# Shaping a minibinder for a carboxymuconolactone decarboxylase-like protein

The target is a carboxymuconolactone decarboxylase-like domain-containing protein from Pseudomonadota: MSFESDEKRLKKGTEILKKLNFLHKAEGSFSTDFRSHTIETLFGTVWTRPGLEIQERSMITLAGLIALNRENELRLHFRGARNLGLSKEKIEEIIFHLAHYAGWPNAVTSGKVLEEVWKEMDDEENSEG

The starting binder has 66 residues: GLSPKALDDLRRELAEGIRKGYPRTQAVVNFLADYMKEVGRLPDDDEWATILRVAREAYAAAEAAQ

Backbone model:
């Protein structure tokens, strides 16, 4: 019986979501079931393991998404990385490095997404003061 | 502890989750998204205990009523 374990995972996953600024309301039956599972397992048990720092986990996540050309998830995780304190310069180095291992078109696309996300976040911060 | 407003918001979100067929944990997360916007922090341990207890009671009552 894992009811208490599930609640611990939910609390821990929610803490990670807060740090990434990913805590959002969800709609739809598939989305809510899948997201609930993701929060408790991925964020609650994987992102919380002590063997890597949270910024290191974010960088590994970015690397996988860049290599797989996952633009939607990249937008989310570029925001998460910035919220964790990773600099644009460091992320650009990650993209540059991966051009040589994961493919130049993926690096070009990722760079464009990074520029868009950074501008959006800059605009949000300026309009909020 | 949860303010009276936050507790009312929690109960309303749980009722909506039950009506829409959401898992209990997702109804809690949906409440927390609003809570975070309004309060600016996650619940402390005592507030969490209240949230989880109220959610369990609401979903158990709904299941018993079917």
């Amino acid at each position: 019986m894992s009811f208490e374990s599930d609640e611990k995972r939910l609390k821990k996953g929610t803490e990670i979501l807060k740090k990434l600024n990913f805590l959002h309301k969800a709609e739809g039956s598939f989305s809510t079931d899948f997201r609930s599972h993701t929060i408790e397992t991925l964020f609650g048990t994987v992102w919380t393991r002590p063997g890597l720092e949270i910024q290191e986990r974010s960088m590994i996540t970015l690397a996988g998404l860049i290599a797989l050309n996952r633009e939607n998830e990249l937008r989310l995780h570029f925001r998460g990385a910035r919220n964790l304190g990773l600099s644009k310069e460091k992320i650009e180095e990650i993209i540059f490095h991966l051009a040589h291992y994961a493919g130049w078109p993926n690096a070009v696309t990722s760079g464009k997404v990074l520029e868009e996300v950074w501008k959006e976040m800059d605009d949000e911060e300026n309009s909020e003061g | 502890g949860l303010s009276p407003k936050a507790l009312d918001d929690l109960r309303r979100e749980l009722a909506e989750g039950i009506r829409k067929g959401y898992p209990r944990t997702q109804a809690v997360v949906n409440f927390l998204a609003d809570y975070m916007k309004e309060v600016g922090r996650l619940p402390d341990d005592d507030e969490w205990a209240t949230i989880l207890r109220v959610a369990r009671e609401a979903y158990a009552a709904a299941e018993a009523a079917q």

The site includes a helical stretch of the target from Asp6 to Lys18, loop residues from Leu23 to Thr32, and the helical residues Asp33, Ser36, Ile39 and Glu40. The binder meets it mainly with its second and third helices and nearby loops.

Every structure here, and every gain, loss or tie, is computed rather than measured. Each variant is built on the best design so far and compared with it. Residues belong to the binder unless assigned to the target.

## 1. Arg24Leu, Leu42Phe and Arg56Met: keep or toss, binding-wise?

Toss; predicted binding worsens. Phe42, in a loop, adds target Thr14 to leucine's contacts, while Leu24, like the arginine before it, only grazes the target. Met56 gives up helix 3's salt bridge to target Glu7, and Thr25 loses its hydrogen bond to target Ser36. These polar losses may outweigh the extra packing.

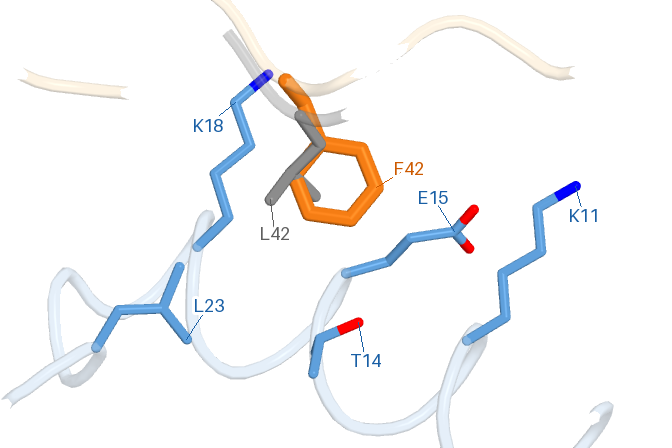
Leu42Phe near target Thr14, Glu15 and Lys18, with the old side chain gray, the new one orange and target residues blue. Here and below, any dashes link polar atoms that lie close in one sampled model; the text goes by what most predictions agree on, which may be fewer bonds.

## 2. Would Tyr22Asp and Met36Tyr tighten or loosen the grip on the target?

Loosen it greatly, the prediction says, leaving no reliable bound structure. In the starting design, loop residue Tyr22 rests on target Thr32, and Met36 in helix 2 lies against target Lys18 and Leu23. Removing one ring or crowding in the other could be responsible.

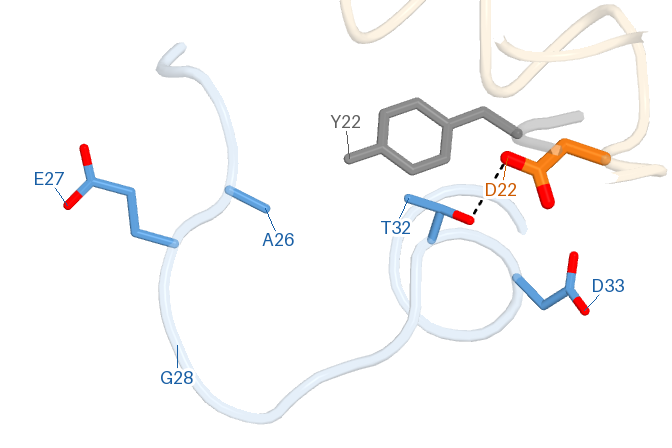
Tyr22Asp near target Glu27, Thr32 and Asp33.

## 3. Would Asp45Tyr and Leu52Glu help or hurt the interaction?

Hurt, by prediction. In helix 3, Asp45 pairs with target Lys11, whereas tyrosine finds no lasting partner. Glu52 still touches target Glu7 but brings two negative charges together. Both mutations plausibly spoil the charge match.

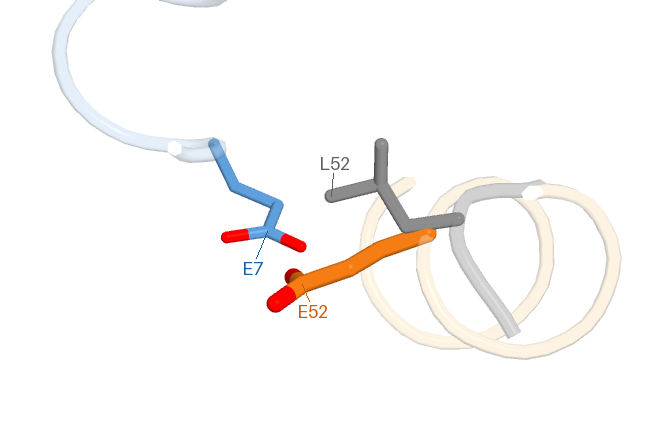
Leu52Glu beside target Glu7.

## 4. How does the variant with Glu13Asp and Leu32Ile compare in affinity?

Its predicted affinity closely matches the best design so far, so neither mutation is kept. The shorter Asp13 in helix 1 loses the salt bridge to target Lys25, though Asp34 now packs against that lysine. Position 32, in helix 2, hardly reaches the target with either side chain.

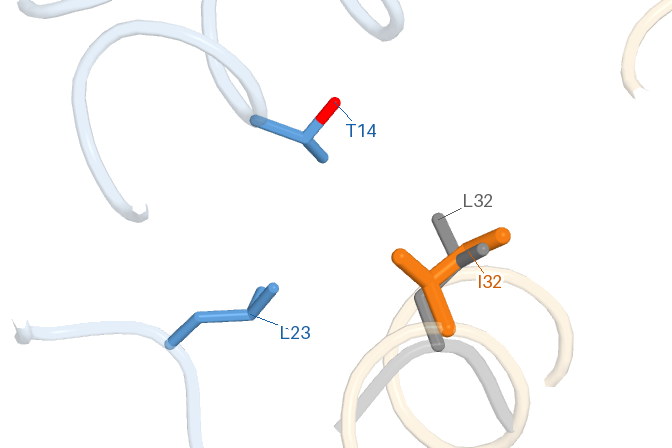
Leu32Ile near target Thr14 and Leu23.

## 5. Tyr22Arg and Leu42Ile: keep or toss?

Toss; modelled binding weakens. Ile42 preserves leucine's contacts with target Glu15 and Lys18. Arg22, however, does not replace tyrosine's packing on target Thr32, and neighbouring Pro23 slips off target Asp33, making that loop the likelier source of the loss.

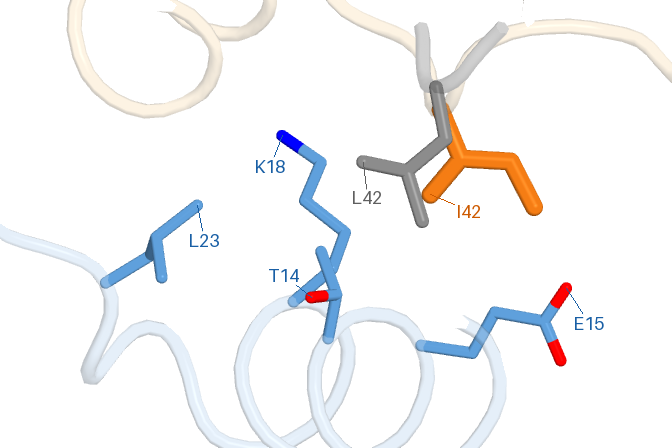
Leu42Ile beside target Glu15 and Lys18.

## 6. Would Val29Ile and Leu52Thr tighten or loosen the grip?

Neither, the model suggests, and both are dropped. In helix 2, Ile29 adds target Leu10 and Ser36 to valine's contact with target Ile39. Thr52 touches target Glu7 as leucine does. More contacts do not automatically make a better design.

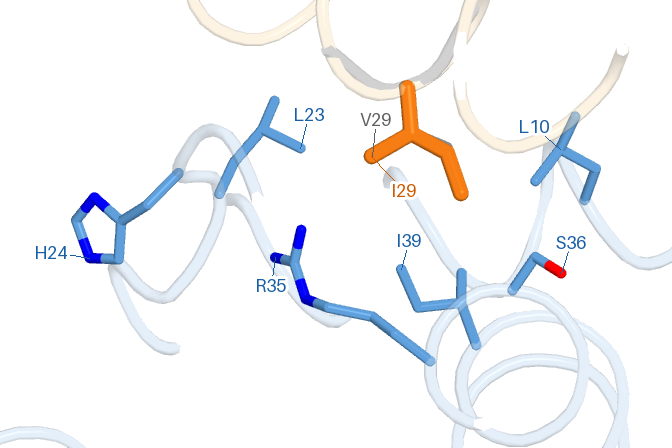
Val29Ile among target Leu10, Ser36 and Ile39.

## 7. Would Met36Asn and Leu52Phe help or hurt?

Help, by prediction, and this becomes the best design so far. Asn36 stays against target Leu23 and turns plain packing on target Lys18 into a hydrogen bond, a natural role for an amide beside lysine. Phe52 keeps target Glu7, and its larger ring reaches the greasy target Leu10. Either or both could supply the gain.

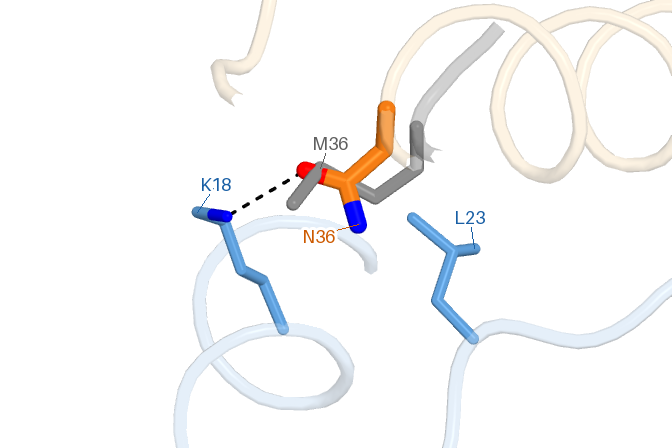
Met36Asn beside target Lys18 and Leu23.

## 8. How does the variant with Glu13Ser and Phe52Tyr compare?

It is predicted to bind about equally well and is set aside. Ser13 abandons the salt bridge to target Lys25, a second hint that this bridge is dispensable. Tyr52 trades packing on target Leu10 for a hydrogen bond to the backbone of target Glu7.

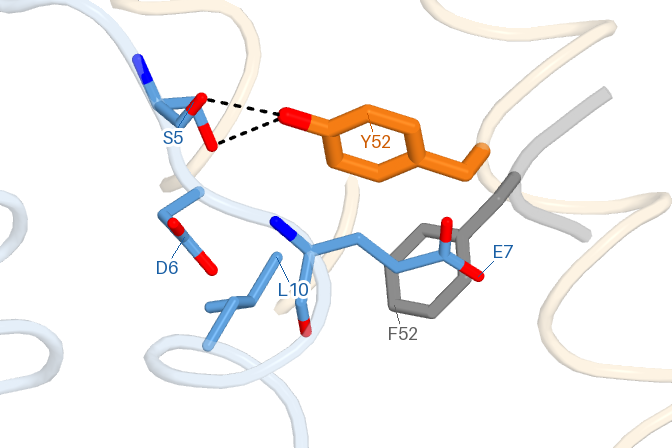
Phe52Tyr near target Glu7 and Leu10.

## 9. Val29Ile, Leu32Phe and Phe52Tyr: keep or toss?

Toss; computed binding declines. Ile29 again reaches target Leu10, Tyr52 repeats its trade, and Phe32 settles on target Thr14, which leucine only brushes. Ile29 and Tyr52 have each appeared in neutral variants, so suspicion falls on the bulky Phe32 or the combination, though the contacts show no clear cause.

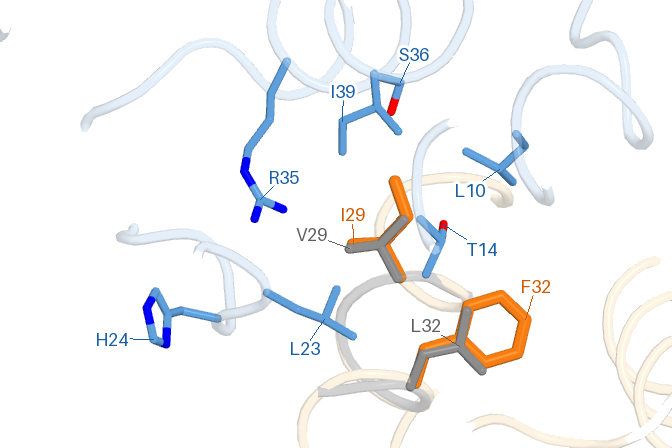
Val29Ile and Leu32Phe near target Leu10, Thr14, Leu23 and Ile39.

## 10. Would Val29Ala and Asn30Arg tighten or loosen the grip?

Tighten it, in the model, and both are carried forward. Ala29 only skims target Ile39. Arg30 retains asparagine's packing on target Lys25 and hydrogen bond to the backbone of target Ala26, and adds a salt bridge to target Glu27, despite the nearby positive lysine.

Elsewhere, Arg24 pairs with target Glu7, and Gln26 bonds to target Ser36 as Thr25 lets go of it. The smaller alanine may let helix 2 reseat, but neither mutation is tested alone.

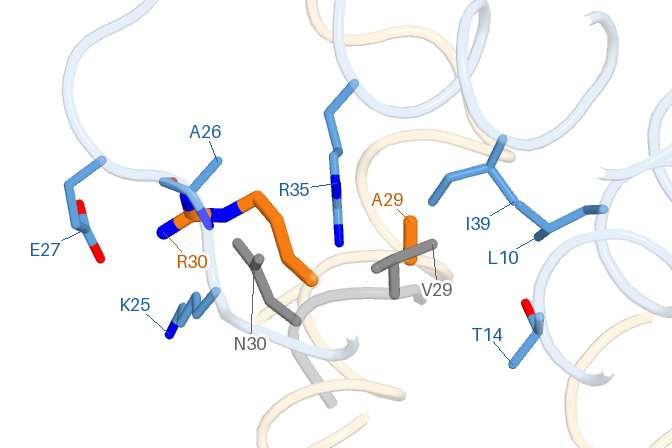
Asn30Arg and Val29Ala near target Lys25, Ala26, Glu27 and Ile39.

## 11. Would Val28Tyr and Leu42Gln help or hurt?

Hurt badly, by prediction, with no dependable placement of the binder. Val28 in helix 2 sits on target Leu10, where tyrosine may be too large. Leu42 covers target Thr14, Glu15 and Lys18, whose carbon-rich parts may suit leucine better than polar glutamine.

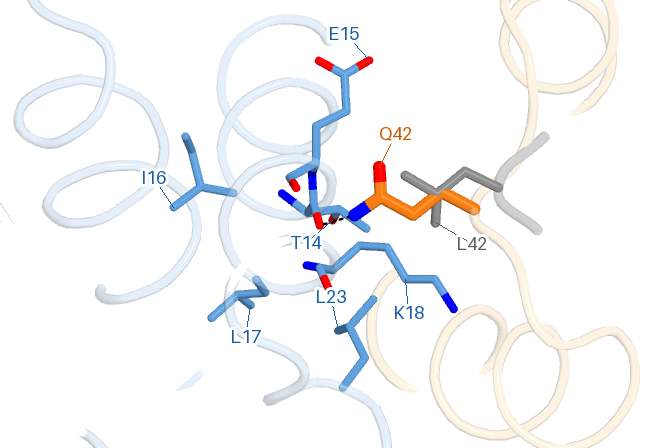
Leu42Gln near target Thr14, Glu15 and Lys18.

## 12. How does the variant with Gln26Ser and Phe52Lys compare?

Its predicted affinity falls far short, and its position on the target is uncertain. Serine may be too short to reproduce the hydrogen bonds from Gln26, in helix 2, to target Ser36. Lysine might seem suited to target Glu7, but it removes the ring that also covers target Leu10.

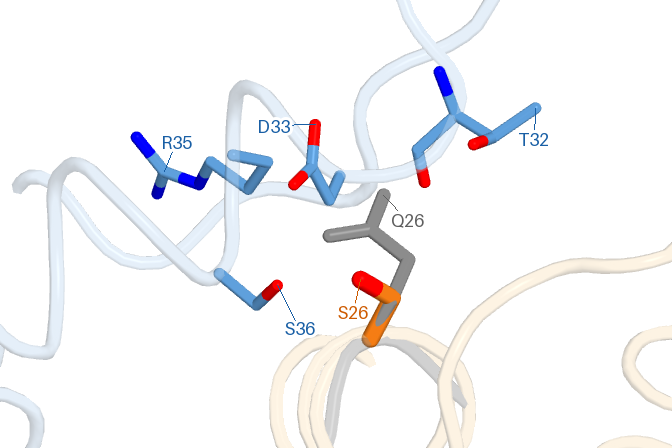
Gln26Ser near target Thr32 and Ser36, with the variant laid onto the earlier design's pose.

## 13. Ala29Pro and Asn36Asp: keep or toss?

Toss; predicted binding drops sharply. Locally things look appealing: Pro29 packs on target Leu10 and Ile39, and Asp36 makes a salt bridge with target Lys18. But proline tends to distort a helix, which could explain why Thr25 leaves target Leu10 and Gln26 loses its bond to the backbone of target Ser36.

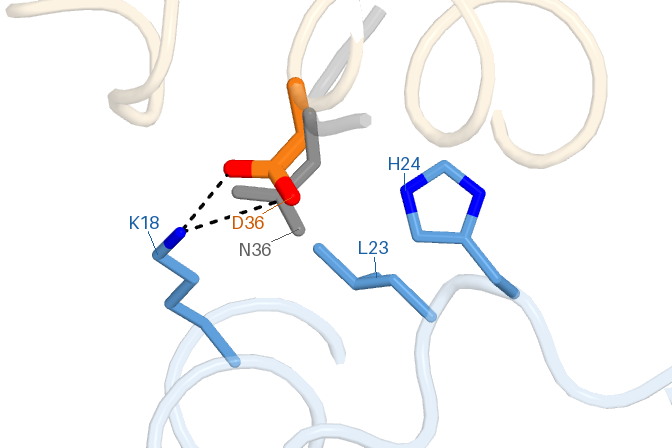
Asn36Asp beside target Lys18 and Leu23.

## 14. Would Ala33Val, Arg41Lys and Asp45Asn tighten or loosen the grip?

Loosen it considerably, the model says. Loop position 41 stays peripheral, while Asn45 reduces the salt bridge with target Lys11 to a hydrogen bond. Val33 adds target Leu23 to alanine's contacts with target His24 and Lys25. Its branched side chain may push this target loop away from helix 2, since Arg30 and Asp34 both lose contacts there.

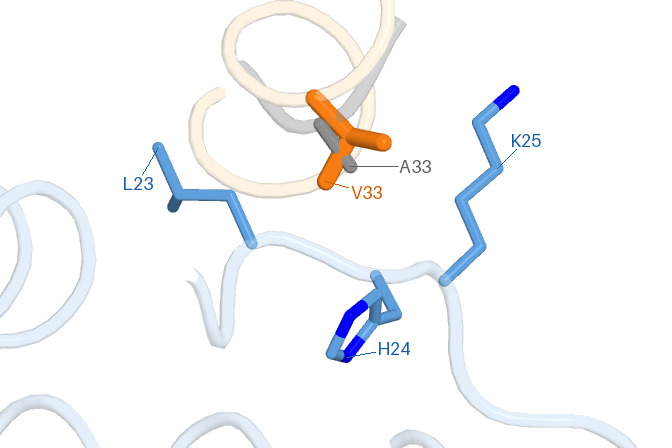
Ala33Val against target Leu23, His24 and Lys25.

## 15. Would Val28Trp and Gly40Asp help or hurt?

They are predicted to hurt greatly, and no convincing complex emerges. A large ring again replaces the valine that sits on target Leu10, suggesting limited room. Gly40 hardly meets target Lys18, but its loop may need glycine's flexibility.

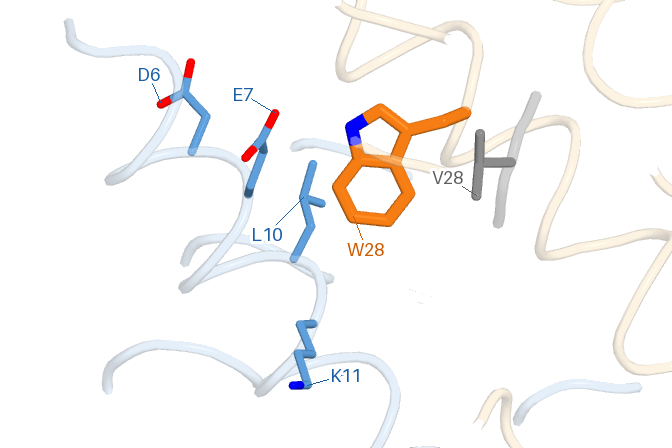
Val28Trp near target Glu7, Leu10 and Lys11.

## 16. How does the variant with Gly21Asp and Arg24Met compare?

It trails far behind in predicted affinity. Arg24, early in helix 2, by now forms salt bridges with target Asp6 and Glu7; methionine merely packs on target Phe3 and Glu7. Asp21 makes no stable contact where glycine brushes target Thr32. Lost charge pairing is a likely cause, perhaps alongside a strained loop.

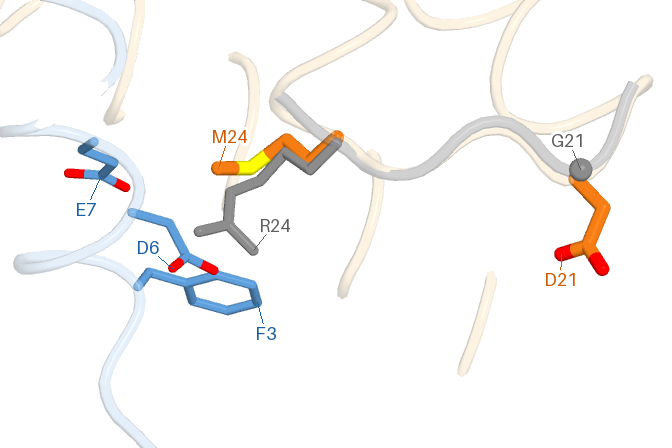
Arg24Met and Gly21Asp, with target Phe3, Asp6 and Glu7.

## 17. Pro23His, Thr25Asn and Gln26Asn: keep or toss?

Keep; predicted binding improves, giving a new best design so far. Proline packs on target Asp33, whereas His23 hydrogen-bonds to it through the binder's backbone, which proline, lacking an amide hydrogen, is less equipped to do. Asn25 touches fewer residues than threonine but keeps target Leu10 and the hydrogen bond to target Glu40. Asn26 switches from target Ser36 to the backbone of target Ser31 and Thr32. This polar network probably helps, though the credit cannot be divided.

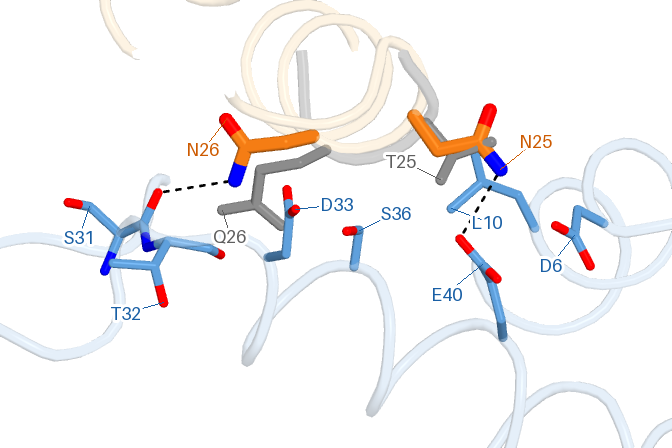
Thr25Asn and Gln26Asn near target Leu10, Ser31, Thr32, Ser36 and Glu40.

## 18. Would Asn25Tyr, Asp34Asn and Arg56Ala tighten or loosen the grip?

Loosen it greatly, by prediction. Tyr25 spreads over more of the target and swaps the bond with target Glu40 for one to the backbone of target Glu7. Meanwhile, Asn34 loses the salt bridge to target Lys25, and both Ala56 and the unchanged Arg24 lose their bridges to target Glu7. Broader packing apparently cannot compensate.

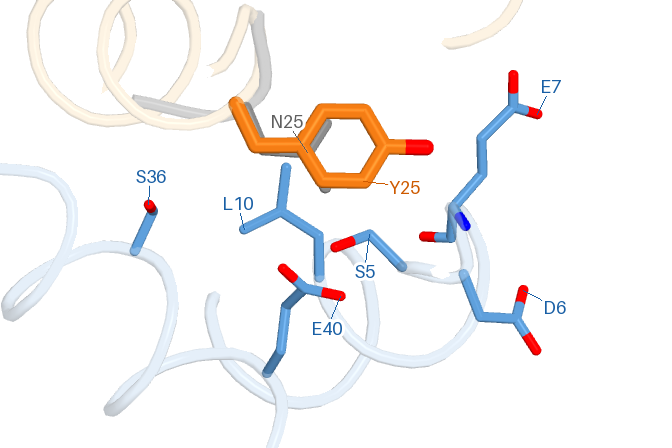
Asn25Tyr near target Glu7, Leu10 and Glu40.

## 19. Would Arg30Gln, Trp48Glu and Phe52Asn help or hurt?

Hurt severely, the model indicates, with no trustworthy binding arrangement. Gln30 removes the arginine lying along target Lys25 and Ala26. Helix 3 also loses two rings: Trp48 on target Lys11 and Thr14, and Phe52 on target Glu7 and Leu10. Smaller polar replacements probably leave that surface poorly covered.

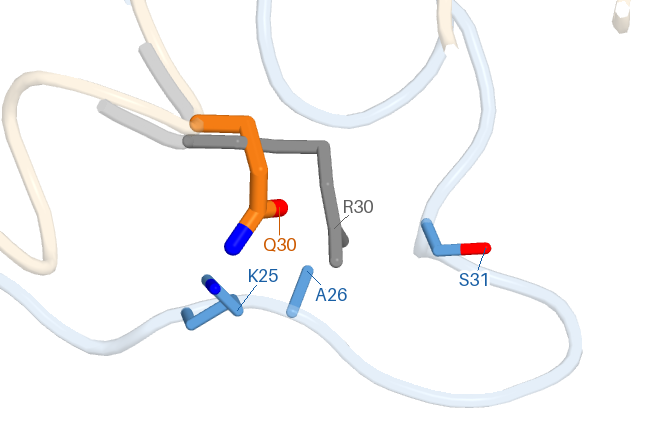
Arg30Gln near target Lys25 and Ala26, with the variant laid onto the earlier design's pose.

## What does this target want from a binder?

The best design overall is variant 17, which combines Pro23His, Thr25Asn, Gln26Asn, Val29Ala, Asn30Arg, Met36Asn and Leu52Phe. It is predicted to bind far better than the start, with a confidently modelled interface.

Its sequence is: GLSPKALDDLRRELAEGIRKGYHRNNAVARFLADYNKEVGRLPDDDEWATIFRVAREAYAAAEAAQ

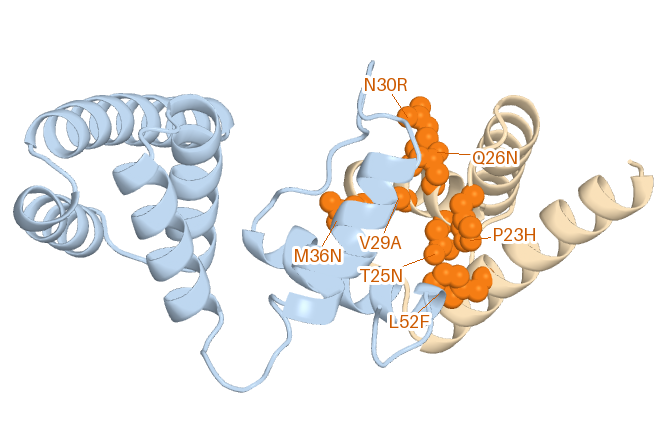
The final complex, with the target pale blue, the binder pale orange and side chains that differ from the start as orange spheres.

Because the mutations come in groups, lessons about single positions are inferences. The predictions favor hydrophobic cover for the target's Glu7-to-Lys18 stretch, from a compact Val28, Leu42 and the rings of Trp48 and Phe52. They also favor matched charges: Arg24 and Arg56 for target Glu7, Asp45 for target Lys11, and Asp34 for target Lys25. Glu13 appears less important.

Along the target's loop, they favor Tyr22 on target Thr32, a small Ala33, and Arg30 bonding to the backbone of target Ala26; its bridge to target Glu27 does not persist in the final model. Hydrogen bonds complete the interface, from the His23 backbone to target Asp33, and from asparagines at 25, 26 and 36 to target Glu40, the Ser31–Thr32 backbone and Lys18, respectively.

The predictions argue against large rings at 28, proline within helix 2, an acid facing target Glu7, aspartate in place of the loop glycines, and giving up salt bridges for extra packing.